# Fitting a helical minibinder to a DUF4160 domain

This site on a DUF4160 domain-containing protein from Bacteroidota posed a mixed chemical problem. Aromatic and aliphatic side chains lay between polar backbone groups and a glutamate-rich helix, so a binder had to cover a greasy surface while accommodating its polar and charged neighbours.

Target sequence: MPTFYVIDGVKIQLFFRDHNPPHFHAEFAEYKALIRIDDRQVLEGKLPKNKQKKILTWAKEHQEELMEIWLELQMTDED

The starting design, a 68-residue minibinder: GLSVEEYERLVRRRIEELSRRFERFVDENDASDAELDAVGDAFFRAALQLLRQFRAFREAQRRAQAQD

This is the structural model for those sequences.
Amino acid sequence: MPTFYVIDGVKIQLFFRDHNPPHFHAEFAEYKALIRIDDRQVLEGKLPKNKQKKILTWAKEHQEELMEIWLELQMTDED
Amino acid sequence: GLSVEEYERLVRRRIEELSRRFERFVDENDASDAELDAVGDAFFRAALQLLRQFRAFREAQRRAQAQD
């Protein structure tokens, strides 16, 4: 699973051919969360509160780039 | 020249390689927050550039096929 960024030890990951809606994965130690790109809603899981705040701020600032990555990773779907 | 499918596999492999190098750097270093942010930004930009190049390649191939 490709890591595209790290904030405060939290890995930001996007999968090839991942399911909708457009989202990224955040991983810190045993914590994992799925976060929707267009509104930063936590779809599944959780992160420590201070980590989550930093992630959501960064994701808002890079929302267009995250959506671009998501869309390009779907274009690699050969199935 | 590469097919779209071959280029896609190359881009996928390169993205995964960049990711592994970045994760290794993060896991193996006691770098400051500023250093981690700078390295992370560089890896993020490199990955974006690869995906943008792939999109341009696919668009050019699509145009060539549609214009024949």

All structures and binding effects here were computed, and experiments would be needed to confirm them. Each round was compared with the working design, the best one up to that point, and substitutions were carried forward only where stated. Substituted positions always belong to the binder.

## The aromatic centre and the acidic helix

Round 1 combined S to R at position 19 with F to L at position 44, and the predicted effect on binding was strongly unfavorable. Binder S19, in helix 1, had rested against target P2 and hydrogen-bonded to the T3 backbone. Binder F44, in helix 2, had nestled among target F4, Y5, W58, E65 and I69. The variant could not be placed reliably. Crowding by arginine and a gap left by leucine were both plausible causes.

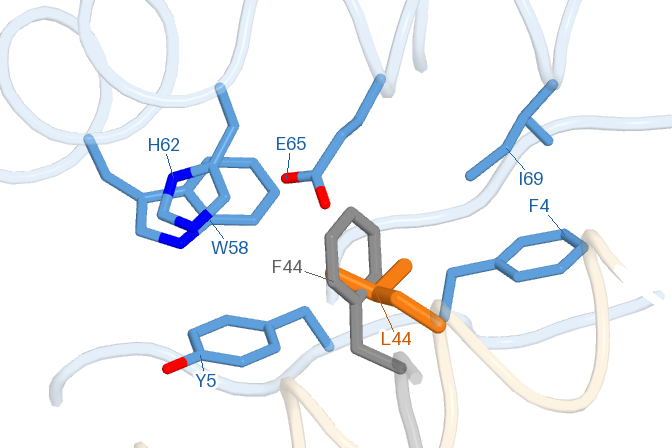
F to L at position 44 among target F4, Y5, W58 and I69, with the old side chain gray, the new one orange and target residues blue. Here and below, any dashes link polar atoms that lie close in one sampled model; a bond that most other predictions lack is treated as absent in the text.

In round 2, E to Q at position 8 with R to P at position 58 was a predicted loss for binding. Both original residues had grazed target M75. Glutamine gained a hydrogen bond to its backbone, while proline made no lasting contact and, lacking an amide hydrogen, may have disturbed helix 2.

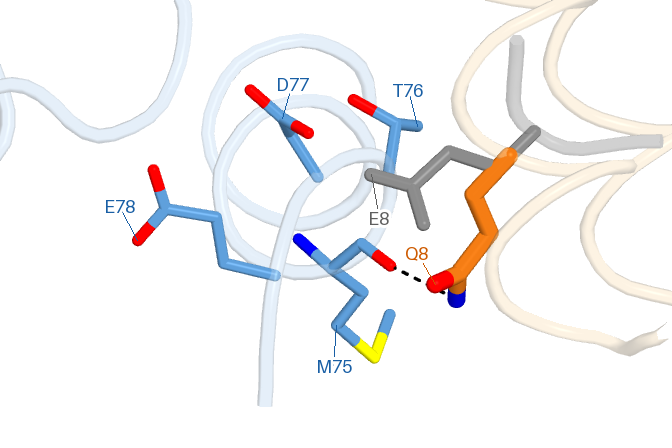
E to Q at position 8 beside target M75, T76 and D77.

Round 3, R to L at position 55 with R to Y at position 58, was flagged in prediction as probably much looser than the working design. Both new side chains lay against target M75, and leucine still touched target E72. However, binder R55's salt bridges to target E68 and E72 vanished, as did the contact of binder E16 with target F16. Nonpolar contact seemed a poor exchange for charge pairing here.

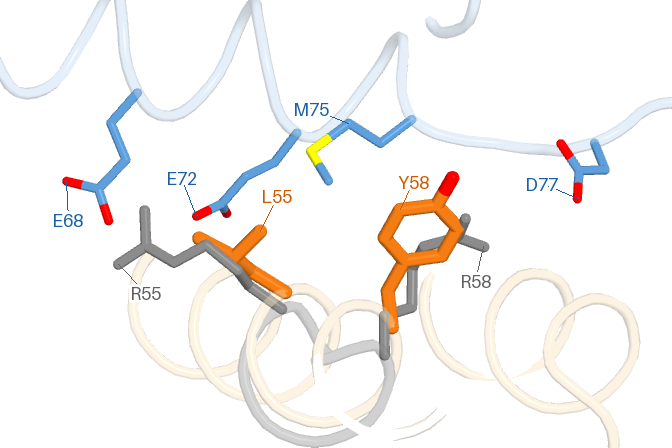
R to L at position 55 and R to Y at position 58 near target E68, E72 and M75.

For round 4, R to A at position 12 with D to F at position 41, the computed effect was unfavorable. Alanine kept contact with target F16, and phenylalanine met target Y5 and H62, where aspartate had only brushed Y5. Yet binder F44, L51 and R52 lost packing against target W58, I69 and E68, respectively, suggesting that the new ring unsettled helix 2.

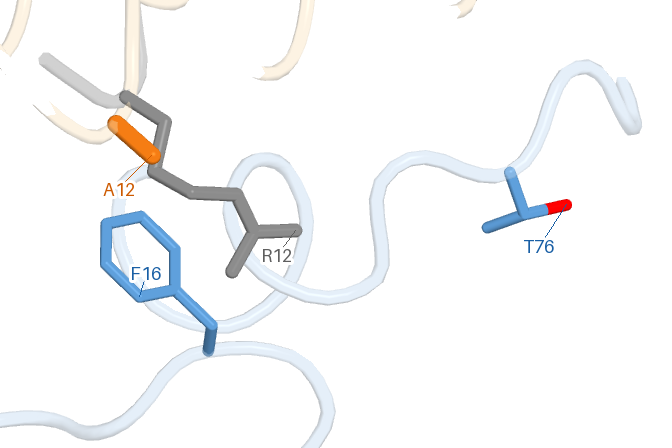
R to A at position 12 with target F16 and T76.

## The target's N-terminus and neighbouring strands

In round 5, S to R at position 19 with A to V at position 47 was a large predicted loss. Binder A47 had sat against target F4, next to the P2 and T3 met by serine. No dependable binding arrangement emerged, perhaps because one or both sites lacked room for a larger side chain.

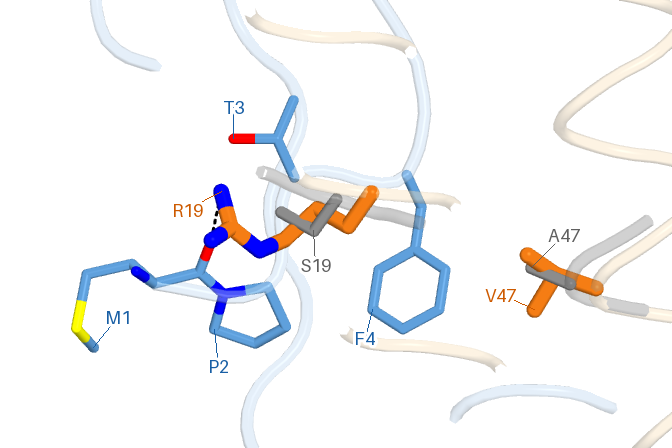
S to R at position 19 and A to V at position 47 by target P2, T3 and F4.

Round 6, D to E at position 41, was modelled as probably indistinguishable from the working design. The longer acid still only skimmed target Y5, and a new salt bridge from binder R45 to target E65 brought no evident benefit.

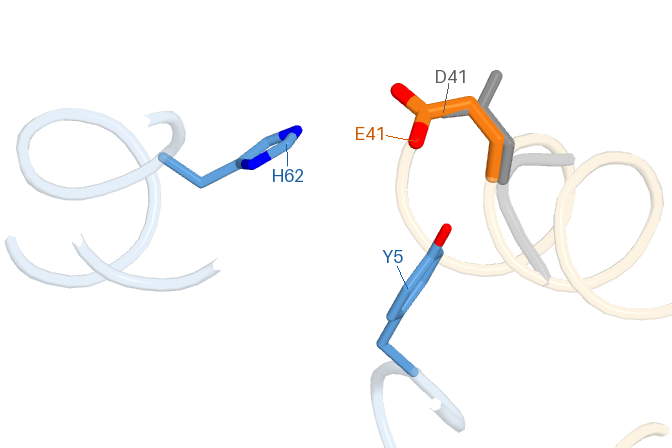
D to E at position 41 near target Y5 and H62.

Round 7 tested S to N at position 19 alone, and the predicted effect was unfavorable. Asparagine touched target T3 but lost serine's backbone hydrogen bond and its contact with target P2. Binder I15 and E16 left target F16, although binder F43 and L51 gained packing on target F4. Serine's compact hydroxyl apparently fitted better than a larger amide.

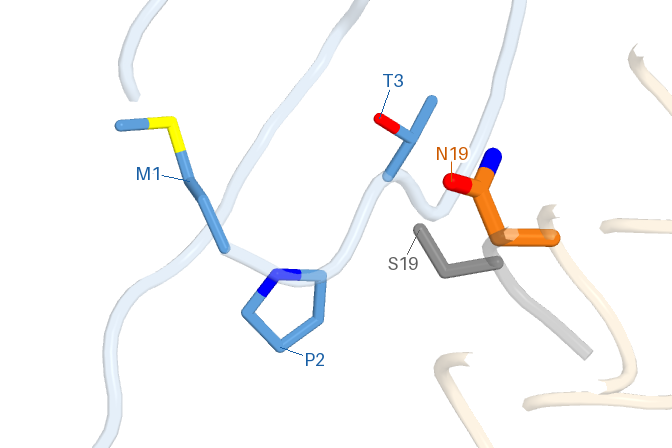
S to N at position 19 beside target M1, P2 and T3.

In round 8, E to R at position 23 with R to N at position 52 was a large computed loss. Binder E23 had hydrogen-bonded to target T3 and lain against K11, while binder R52 had formed a salt bridge with target E68. The variant's placement was uncertain. Repulsion from the lysine, loss of the bridge or both could have been responsible.

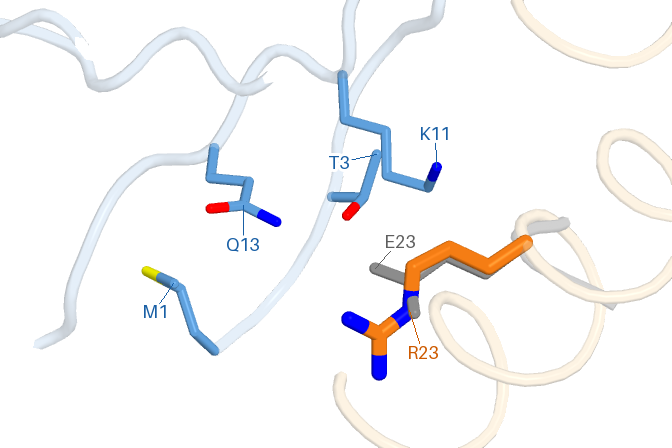
E to R at position 23 near target T3, K11 and Q13.

Round 9, E to N at position 8 with E to Y at position 23, came out as probably looser in prediction. Asparagine made fuller contact with target M75. Tyrosine stayed against target K11 but gave up the hydrogen bond to T3 and the negative charge, which may have outweighed that contact.

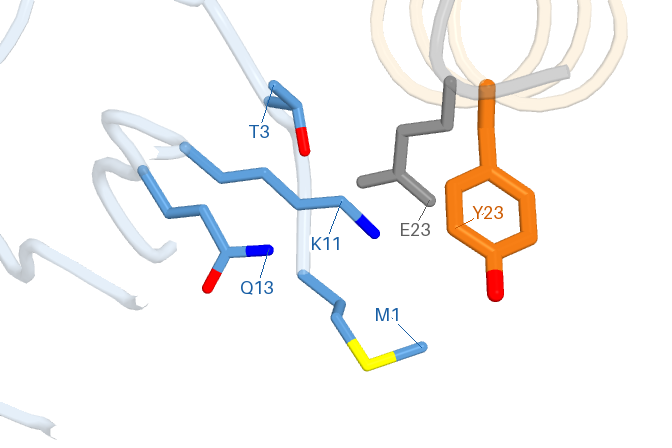
E to Y at position 23 with target T3, K11 and Q13.

For round 10, E to D at position 5 with D to N at position 37, the predicted effect was essentially null. Position 5 still had no stable partner, and position 37 remained at the fringe of target Y5. Binder D41 gained a hydrogen bond to that tyrosine without apparent benefit.

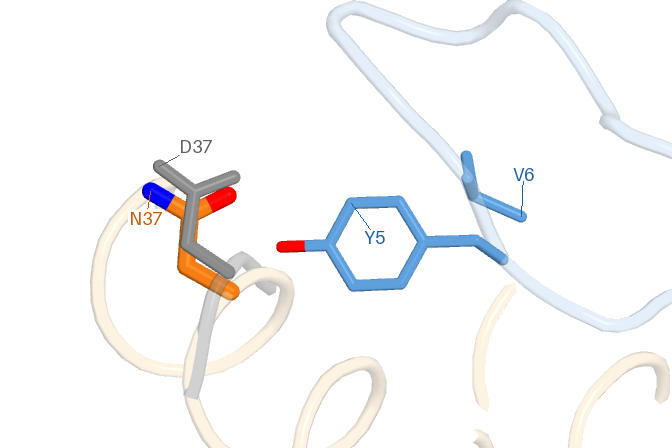
D to N at position 37 near target Y5 and V6.

In round 11, E to I at position 16 with D to R at position 37 was a predicted gain, and both substitutions joined the working design. Isoleucine lay against target F16 as glutamate had, plausibly giving the ring a better nonpolar partner. Arginine only grazed target Y5, but its charge may have suited this acidic target, and neither substitution was tested alone. Binder D41's hydrogen bond to target Y5 also appeared, though it had not sufficed in round 10.

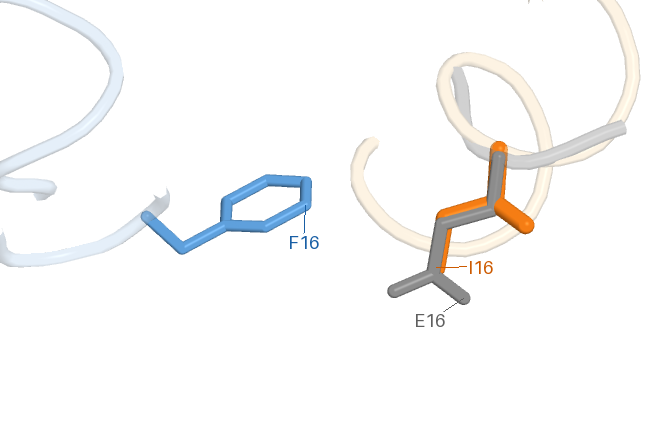
E to I at position 16 beside target F16.

Round 12, F to L at position 22, was modelled as probably tighter and was kept. Leucine touched the same target residues, T3, Y5 and V6. Binder D27 gained a salt bridge to target K11, and binder D33 hydrogen-bonded to the backbone of target D8 despite their like charges. The smaller side chain may have let these neighbours settle closer.

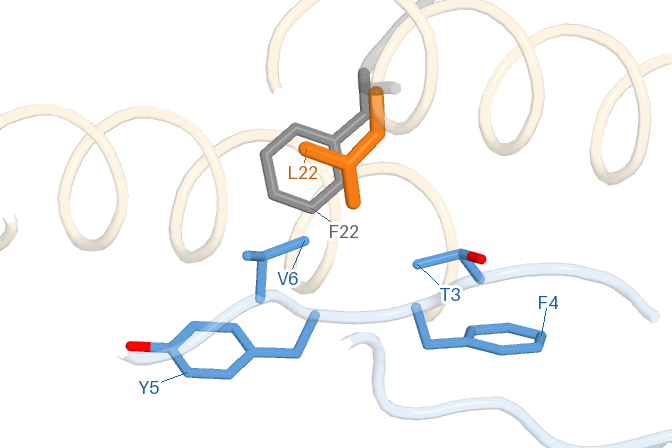
F to L at position 22 against target T3, Y5 and V6.

## Both binder helices around target P2 to Y5

For round 13, S to H at position 19 with R to K at position 52, the computed effect was strongly unfavorable. No trustworthy complex was obtained. Lysine retained the charge that had paired with target E68, so a ring in serine's place beside target P2 and T3 was the likelier, though unproven, culprit.

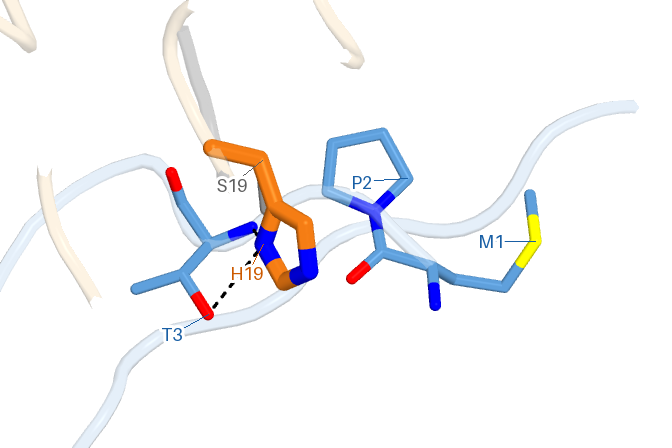
S to H at position 19 by target M1, P2 and T3.

In round 14, I to V at position 15 with S to R at position 19 was a large predicted loss. Binder I15 had spanned target P2, F4 and F16, which valine might reach less well. As in the earlier variants with arginine at position 19, the binder found no convincing placement.

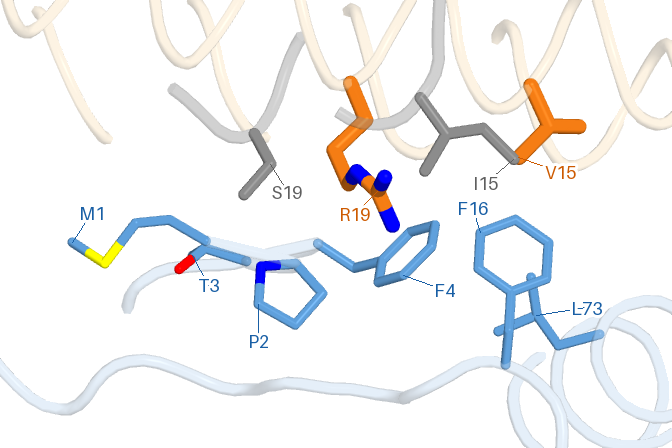
I to V at position 15 and S to R at position 19 among target P2, T3, F4 and F16.

Round 15, L to F at position 51 with R to N at position 52, was flagged in prediction as probably far looser. Binder L51 had fitted against target I69, E72 and L73. The new geometry was unreliable, but a ring may have crowded that surface, and asparagine could not replace the salt bridge to target E68.

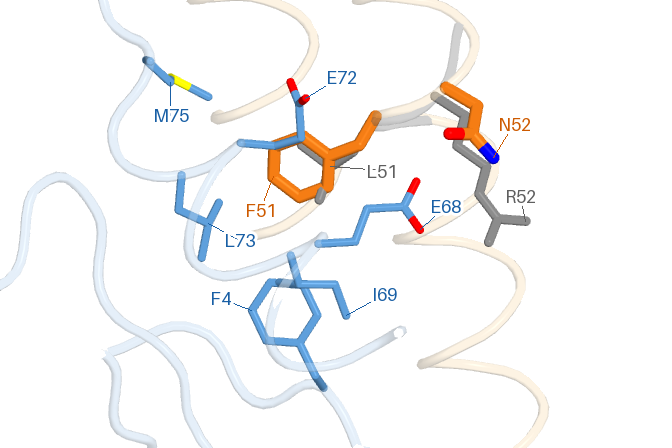
L to F at position 51 and R to N at position 52, laid onto the earlier design's pose, near target E68, I69, E72 and L73.

Round 16 tested F to Y at position 44, with a strongly unfavorable predicted effect. Tyrosine hydrogen-bonded to target E68 but left target F4 and W58. The binder shifted, losing its I15, D27 and D33 links to target F4, K11 and D8, respectively. Satisfying the added hydroxyl apparently drew the ring out of its nonpolar seat.

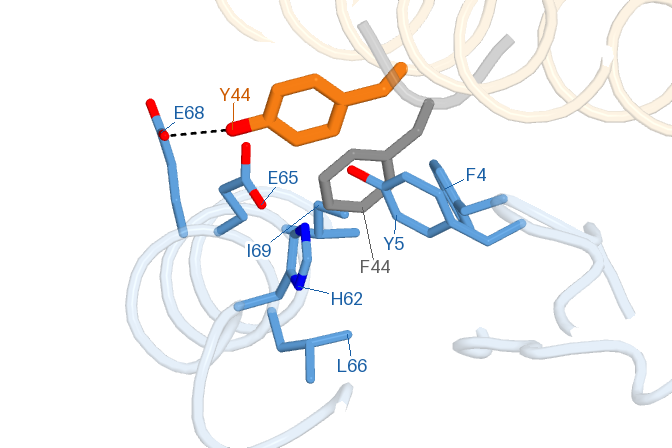
F to Y at position 44 among target F4, Y5, E65, E68 and I69.

In round 17, S to G at position 19 with E to K at position 23 was a computed loss. Both positions gave up their hydrogen bonds to target T3. Glycine scarcely reached the target and tends to weaken helices, while lysine put a like charge against target K11, so either could have contributed.

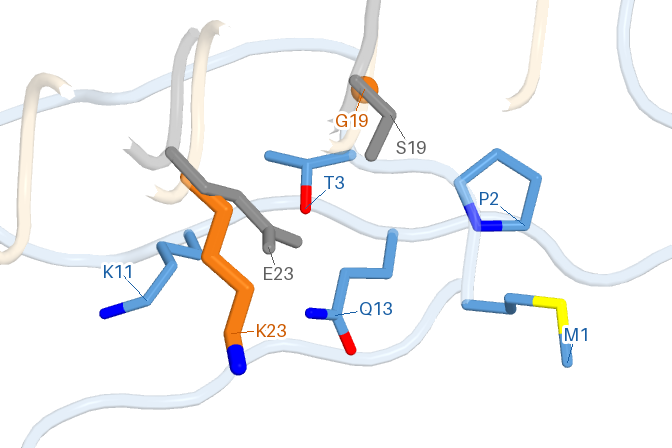
S to G at position 19 and E to K at position 23 near target P2, T3 and K11.

## The loops at the rim

Round 18, E to R at position 8 with D to E at position 33, was modelled as probably indistinguishable from the working design. Position 8 traded a salt bridge with target R17 for one with target D77. Position 33 lost both its hydrogen bond and its like-charge approach to target D8, and merely brushed target K54. These exchanges may have cancelled out.

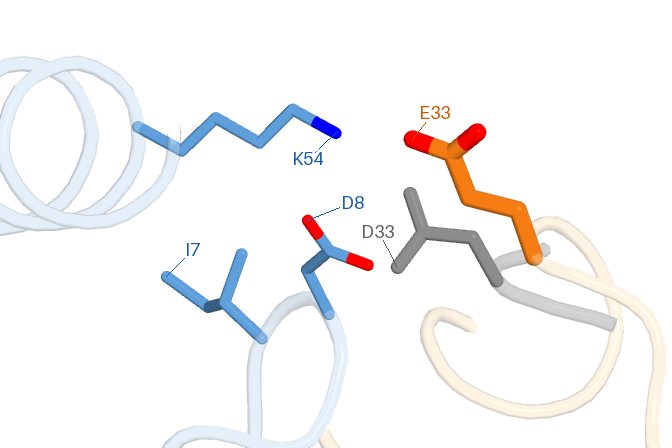
D to E at position 33 near target I7, D8 and K54.

For round 19, E to Q at position 8 with L to Q at position 36, the predicted effect was favorable, and both were kept. Binder Q8 exchanged the salt bridge with target R17 for a hydrogen bond to the target M75 backbone, which binder R12 now also bonded. Where leucine had hardly reached target V6 and G9, binder Q36 hydrogen-bonded to the backbone of target D8 and G9. Neutral amides plausibly suited these loops, but neither earned sole credit, and Q8 had also appeared in the unfavorable pair of round 2.

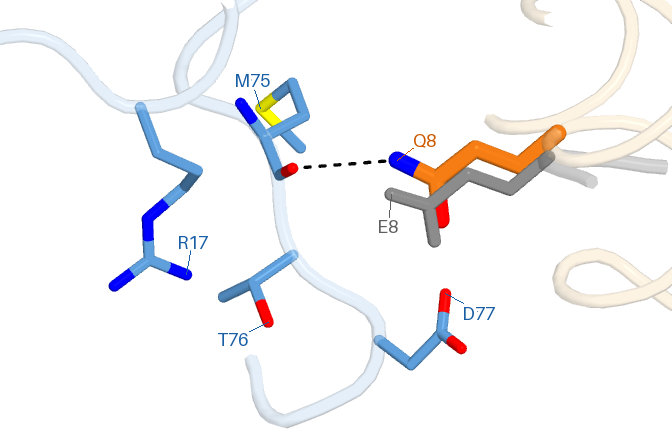
E to Q at position 8 with target R17, M75 and D77.

## The whole interface

The best design came from round 19 and was predicted to be far better than the start. It carried the new residues Q8, I16, L22, Q36 and R37.

Final sequence: GLSVEEYQRLVRRRIIELSRRLERFVDENDASDAEQRAVGDAFFRAALQLLRQFRAFREAQRRAQAQD

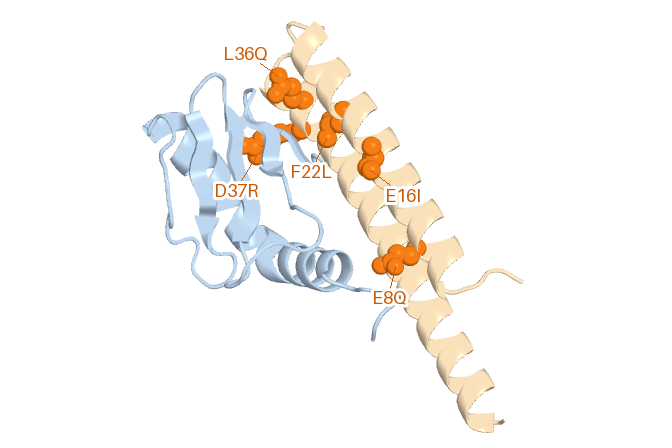
The final complex, with the target pale blue, the binder pale orange and side chains that differ from the start as orange spheres.

The predictions favored a nonpolar centre, with binder F44 in the target's aromatic pocket and binder I15, A47, L48 and L51 around it. Leucine was preferred to phenylalanine at position 22, and isoleucine at 16 was favored together with arginine at 37. The favored designs met target T3 with a small hydrogen-bonding serine at 19 and a glutamate at 23, faced the acidic helix with arginines at 52, 55 and 58, and reached loop backbone with glutamines at 8 and 36.

The clearest things to avoid in these predictions were a hydroxyl on the ring at 44 and a larger side chain at 19. Paired substitutions also argued, less directly, against positive charge at 23, bulkier nonpolar residues at 41, 47 or 51, and removal of the arginines facing target E68 and E72.